# Editing a nanobody against DNA protection during starvation protein

The target is DNA protection during starvation protein from Porphyromonas gingivalis.

Target sequence: MKKILEVTGLKEQQVAPVVKGLSGLLADLQVYYSNLRGFHWNIRGAEFFVLHEQYEKMYDDLAGKIDEVAERILQLGGKPENRFSEYLKVAEVKEEHELVCAASTLKNVTDTLQIIMAKERAIAEVAGEAGDEVTVDLMIGFLSGQEKLVWMLSAYATK

Starting nanobody, numbered sequentially along its chain: QVQLVESGGGLVQTGDSLRLSCAASGRLVLVHFMGWFRQAPGKERELVAAIRRKREGTYYADFAKGRFTISRDNAKNMLYLRMSSLKPEDTAVYYCAASLDVYFTESEDEWEYWGQGTQVTVSS

The predicted pose of the binder on its target:
Amino acid sequence: MKKILEVTGLKEQQVAPVVKGLSGLLADLQVYYSNLRGFHWNIRGAEFFVLHEQYEKMYDDLAGKIDEVAERILQLGGKPENRFSEYLKVAEVKEEHELVCAASTLKNVTDTLQIIMAKERAIAEVAGEAGDEVTVDLMIGFLSGQEKLVWMLSAYATK
Amino acid sequence: QVQLVESGGGLVQTGDSLRLSCAASGRLVLVHFMGWFRQAPGKERELVAAIRRKREGTYYADFAKGRFTISRDNAKNMLYLRMSSLKPEDTAVYYCAASLDVYFTESEDEWEYWGQGTQVTVSS
């Protein structure tokens, strides 16, 4: 059986930086996912019913994106990390454990999206340089949803 | 594209201290490690020290432990190497390097970006 990249026509040396970028993104998305689940469980206050449901929708959507990133790494000939201890060493997104109100959790989500979106834009640039249009498209798809989410969260937070 | 510019090399005597600096610019968001390598005449390039860019974590070659300290200033995108108790065998060109890899490696082949190097010469 031919190697994956021989069949797809991508060059290993050119896509190596893409695999490395996606590996870092995977770690950030996993920590973000865990934080969102904590927000969903522990959110309290006047906005409970809205945010309890919103955070659940967000991490359910994120679970799919995590899978897409891990599988894209495999499609590019890389090996996705699955050990949470290794995610914690790599991720720029930090674990949270005491956020229970609307203001603090919304700020955390916004800050997290800033980190993630910056990384996704940089990965799209590197993938474009490698001729890896499929990864560019994947990152643009993520950014499209995240930009919409940022707008909606901003509107929600306006008093 | 990441650009790295070293400074601070020079001629010193055995036992002296010296601080190397590296200014980093460009697409740093995907960089996970910054580090220093050195290459003595007729030898292969070898790791001196490395540091995680955004998280805690430092790594030192055995010859550097106890004598060299790597540090960074992310606000200024600067990497530093303080070298103390310098010996003639520390004479080399010192290179700043950056890695996109999420895992640390001593292998120079796995580091994507390099400065042009700064000469450190330690006389007897």

Every structure and binding outcome here is a computed prediction, not a measurement.

## Round 1

The starting nanobody is the first baseline. Its H32 grazes target G24 and V90, while its E112 forms a salt bridge with target K20. Do H32R and E112D gain or lose affinity?

Prediction: They lose a great deal. No reliable pose emerges, so the contacts cannot explain why. Arginine may crowd the site, or the shorter aspartate may fall short of its partner.

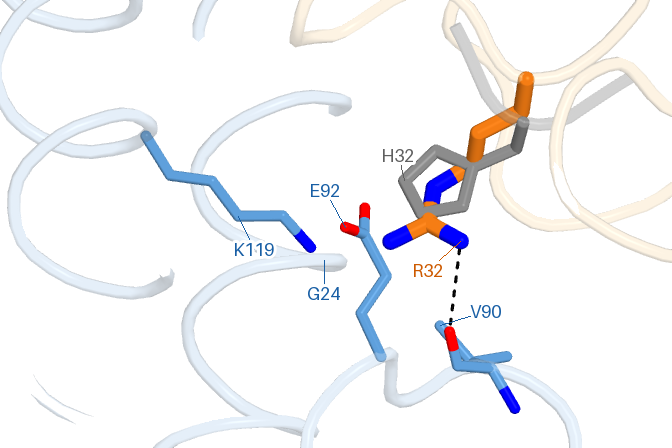
H32R near target G24 and V90, with the old side chain gray, the new one orange and target residues blue. Here and below, any dashes link polar atoms that lie close in one sampled model; the description keeps to bonds found in a majority of the models.

## Round 2

In the binder's CDR1, R27 lies against target A122 and V126 and pairs with E125 and E129. Binder V29 rests on target A118 and K119. With R27F and V29L, would the binder hold on more firmly?

Prediction: No, far less firmly. The model finds no convincing placement. Phenylalanine cannot form arginine's salt bridges, a plausible cost, though the larger leucine may contribute.

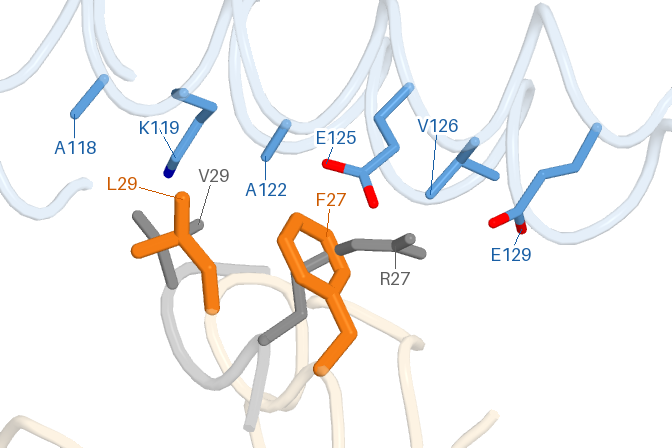
R27F and V29L beside target A118, K119, E125 and E129.

## Round 3

Binder V29 and L30 cover target A118, K119, A122 and I123, and binder Y103 hydrogen-bonds to target E81. Do V29Q, L30N and Y103R reduce affinity?

Prediction: Yes, sharply, and the pose is uncertain. Polar amides probably suit this largely nonpolar patch poorly, but the three effects cannot be separated.

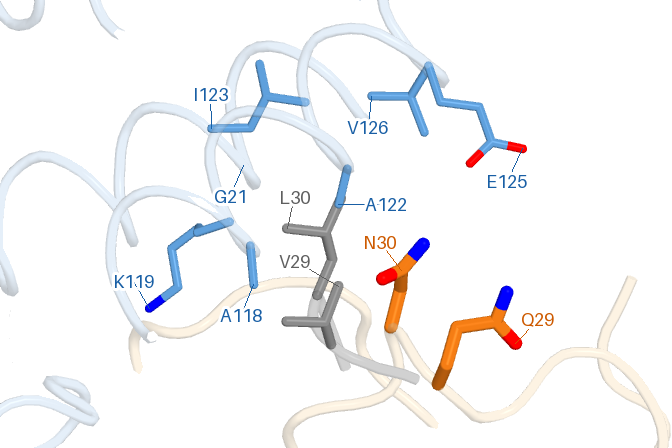
L30N and V29Q near target A118, K119, A122 and I123.

## Round 4

Binder V29 sits on target A118 and K119, H32 skims target G24 and V90, and R55 hydrogen-bonds to the backbone of target L88 and A91. Do V29Q, H32D and R55V reduce binding?

Prediction: Yes, greatly. Q29 only brushes target A122, D32 has no lasting contact, and V55 loses the hydrogen bonds, since its side chain has no donor. Binder R27 and L30 also lose some packing, so the damage seems to spread despite a few new contacts.

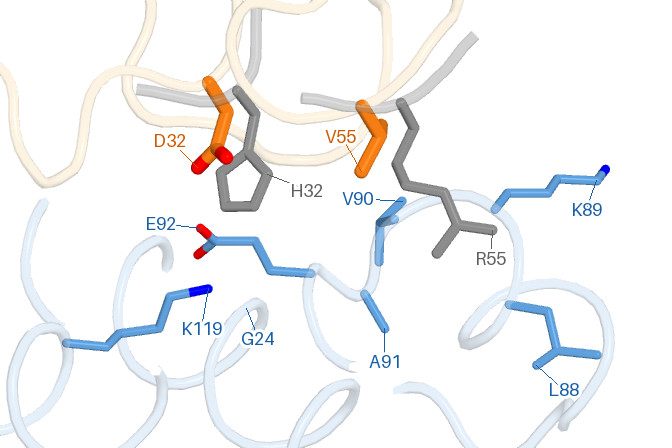
R55V and H32D with target G24, L88, V90 and A91.

## Round 5

Binder R27 bridges to target E125 and E129, and binder D101 leans on target K20. Does a variant with R27Y and D101P outperform the baseline?

Prediction: No, it underperforms by a wide margin. There is no trustworthy pose. Tyrosine removes a positive charge, and proline may distort CDR3.

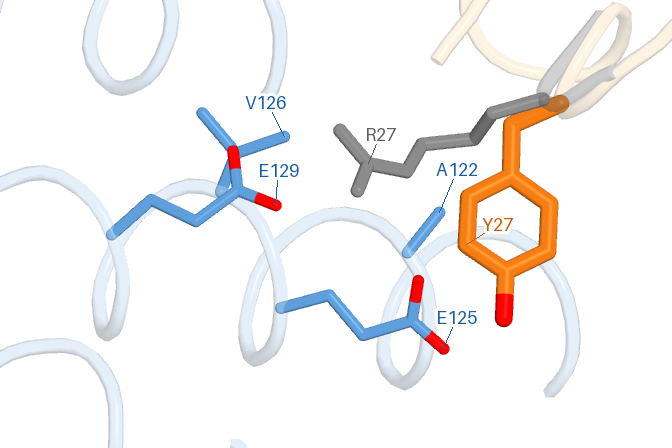
R27Y laid onto the earlier design's pose, beside target E125 and E129.

## Round 6

Binder R55, in CDR2, donates hydrogen bonds to the backbone of target L88 and A91. Does R55K weaken binding?

Prediction: No, it strengthens it. K55 keeps both hydrogen bonds and adds packing against target K89 and A91. The slimmer lysine probably fits more closely while still offering a charged donor. R55K enters the baseline.

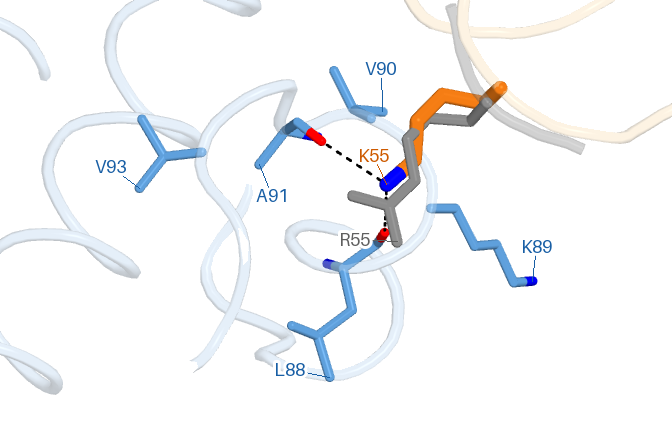
R55K beside target L88, K89 and A91.

## Round 7

Binder L30 nestles against target K119, A122 and I123, and binder V102 against target S23 and V90. Do L30Y and V102N gain or lose affinity?

Prediction: They lose heavily. With no dependable pose, the cause is a guess: tyrosine may be too bulky, and asparagine too polar to lie against the target's valine.

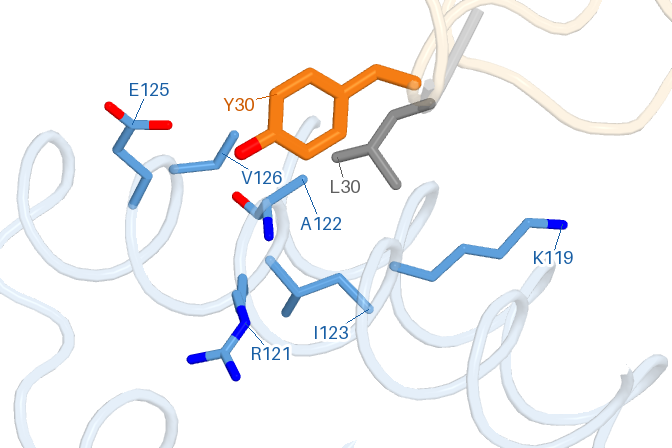
L30Y laid onto the earlier design's pose, near target K119, A122 and I123.

## Round 8

Binder D109, in CDR3, makes no stable contact with the target. With D109N, would the binder hold on more firmly?

Prediction: No, about as firmly as before. N109 also stays clear of the target, so this charge apparently matters little. The baseline keeps D109.

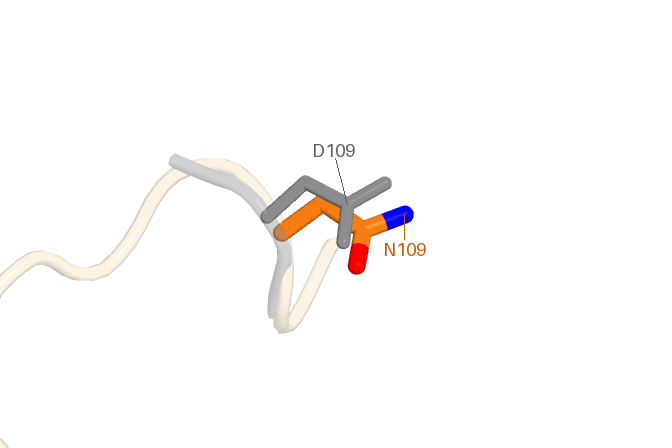
D109N, with no target residue close enough to draw.

## Round 9

Binder R27 pairs with target E125 and E129, L30 contacts target K119, A122 and I123, and Y103 bonds to target E81. Do R27K, L30M and Y103N reduce affinity?

Prediction: Yes, substantially. K27 pairs only with target E125, M30 trades target K119 for V126, and N103 makes no persistent contact. Positive charge alone may not suffice at position 27, where arginine's broad tip can span two glutamates, but the edits are not tested separately.

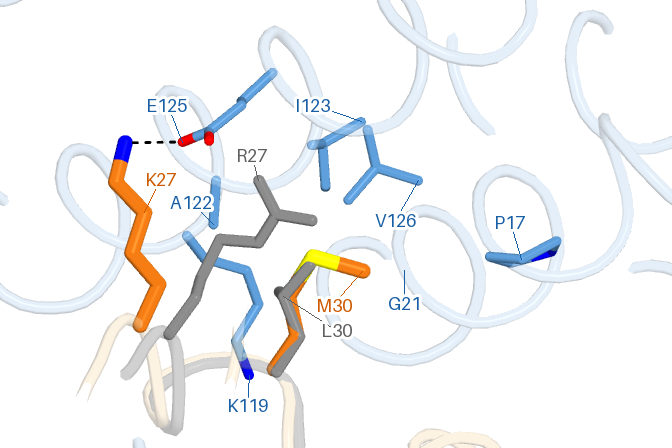
L30M and R27K near target A122, I123, E125 and V126.

## Round 10

Binder Y103 hydrogen-bonds to target E81. Does Y103E reduce binding?

Prediction: No, binding holds at about the same level. E103 loses the hydrogen bond and brings a like charge near target E81. The contacts do not explain this tolerance, which suggests that the bond contributes little. The baseline keeps Y103.

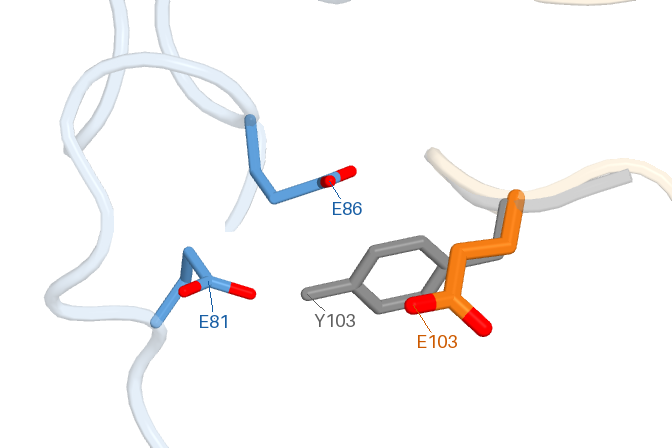
Y103E near target E81 and E86.

## Round 11

In CDR3, binder S99 has no regular target contact, D101 rests on target K20, and E112 forms a salt bridge with that lysine. Does a variant with S99D, D101G and E112D outperform the baseline?

Prediction: Yes, it does. D99 gains a salt bridge to target K20 and D112 preserves one, while G101 hardly touches it and binder E110 loses its own bridge. The rearranged acids may hold the lysine better, though no single edit can take the credit. This also shifts suspicion in round 1 toward H32R. All three edits join the baseline.

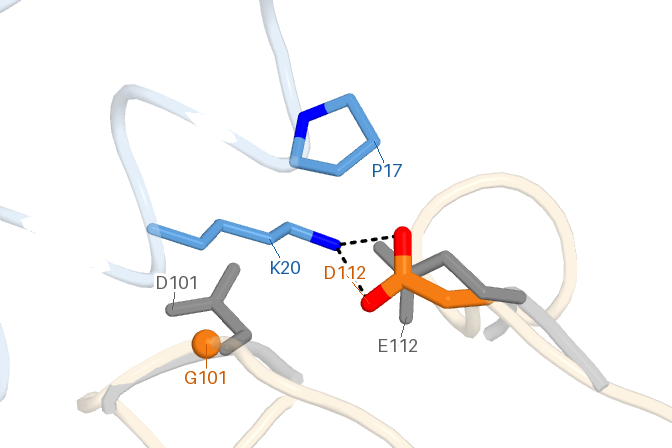
E112D and D101G with target P17 and K20.

## Round 12

Binder R27 contacts target A122, V126, E125 and E129, while binder L100 lies on target P17 and K20. Do R27Y and L100Q weaken binding?

Prediction: Yes, they do. Y27 merely grazes target E125, and Q100 keeps target K20 but loses P17. The missing salt bridges and reduced nonpolar packing could both matter.

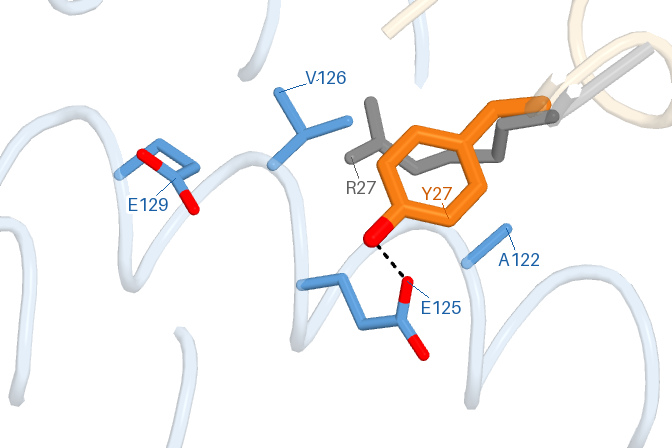
R27Y beside target A122, E125, V126 and E129.

## Round 13

Binder H32 lightly touches target G24 and V90, and binder R53 has no sustained target contact. Do H32Q and R53W gain or lose affinity?

Prediction: They gain affinity. Q32 makes the same faint contacts and W53 does not engage the target, so the contacts leave the gain unexplained. A change in the binder's loop shape is one possibility. Both edits are carried forward.

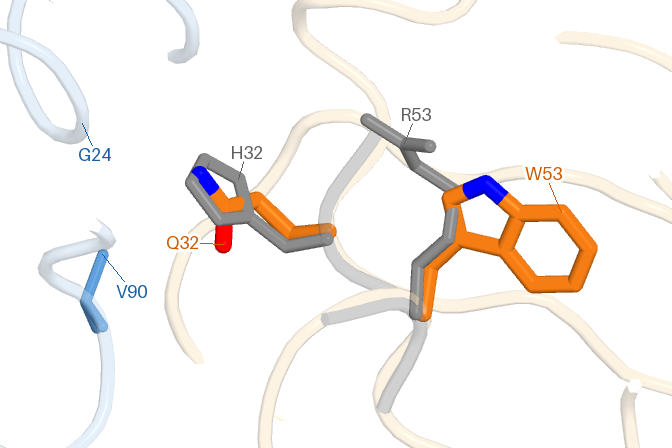
H32Q and R53W, with target G24 and V90.

## Round 14

Binder V29 fits against target A118 and K119, and binder L100 against target P17 and K20. With V29A and L100F, would the binder hold on more firmly?

Prediction: No, less firmly. A29 makes only glancing contacts, whereas F100 keeps both partners, and binder R27 adds packing on target E125. Alanine is probably too small, although a cost from phenylalanine cannot be excluded.

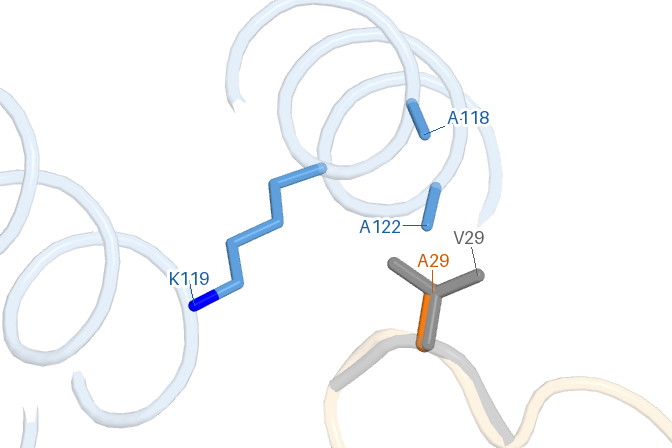
V29A near target A118, K119 and A122.

## Round 15

Binder V102 sits against target S23 and V90, and binder Y103 bonds to target E81. Do V102P and Y103F reduce affinity?

Prediction: Yes, they reduce it. P102 keeps both partners, F103 swaps the hydrogen bond for packing on target E81 and E86, and binder K54 loses its packing on target E92. Because round 10 suggests the bond is dispensable, proline's constraint on the loop is a reasonable but unproven suspect.

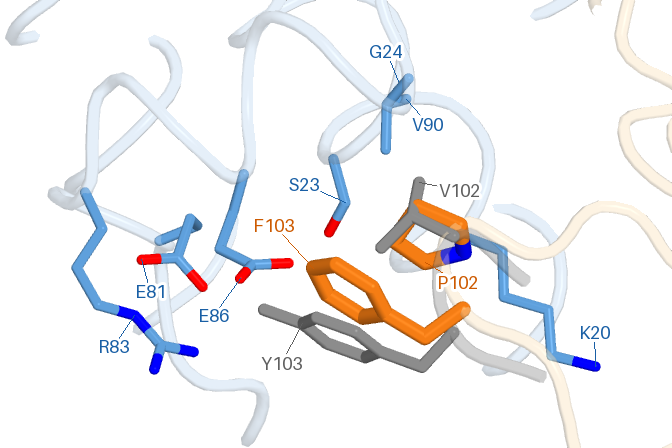
V102P and Y103F near target S23, E81, E86 and V90.

## What this target wants from a binder

The best design comes from round 13 and carries H32Q, R53W, R55K, S99D, D101G and E112D. It has a confidently modelled interface and is predicted to bind far better than the start.

Final sequence: QVQLVESGGGLVQTGDSLRLSCAASGRLVLVQFMGWFRQAPGKERELVAAIRWKKEGTYYADFAKGRFTISRDNAKNMLYLRMSSLKPEDTAVYYCAADLGVYFTESEDEWDYWGQGTQVTVSS

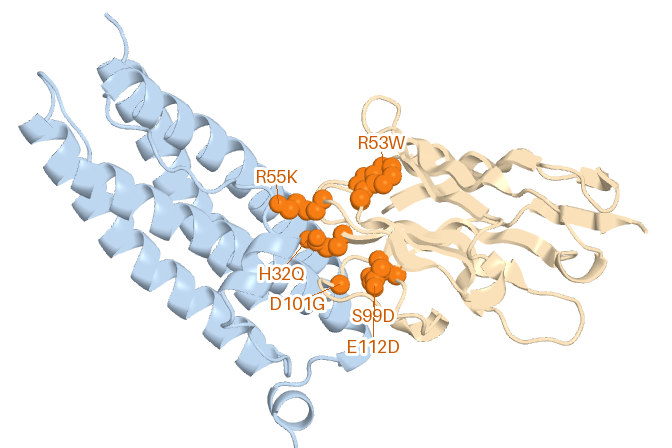
The final complex, with the target pale blue, the binder pale orange and side chains that differ from the start as orange spheres.

In CDR1, the predictions favor R27 to span target E125 and E129, with medium-sized nonpolar V29 and L30 against the target helix at A118, K119, A122 and I123. Every variant altering these positions fares worse, though always with several edits at once.

In CDR2, they favor K55 donating hydrogen bonds to the backbone of target L88 and A91, the only gain traced to a single edit. Beside it, binder K54 pairs with target E92. Q32 in CDR1 and W53 are favored together, for unclear reasons.

In CDR3, they favor acidic D99 and D112 around target K20, alongside G101, with nonpolar L100 on target P17 and K20 and V102 on target S23 and V90. Binder positions 103 and 109 each tolerate a change of charge.

With the caution that these edits come in combinations, the predictions discourage replacing R27, putting polar or differently sized side chains at binder 29 and 30, placing a charge at 32, removing the donor at 55, and introducing proline at 101 or 102.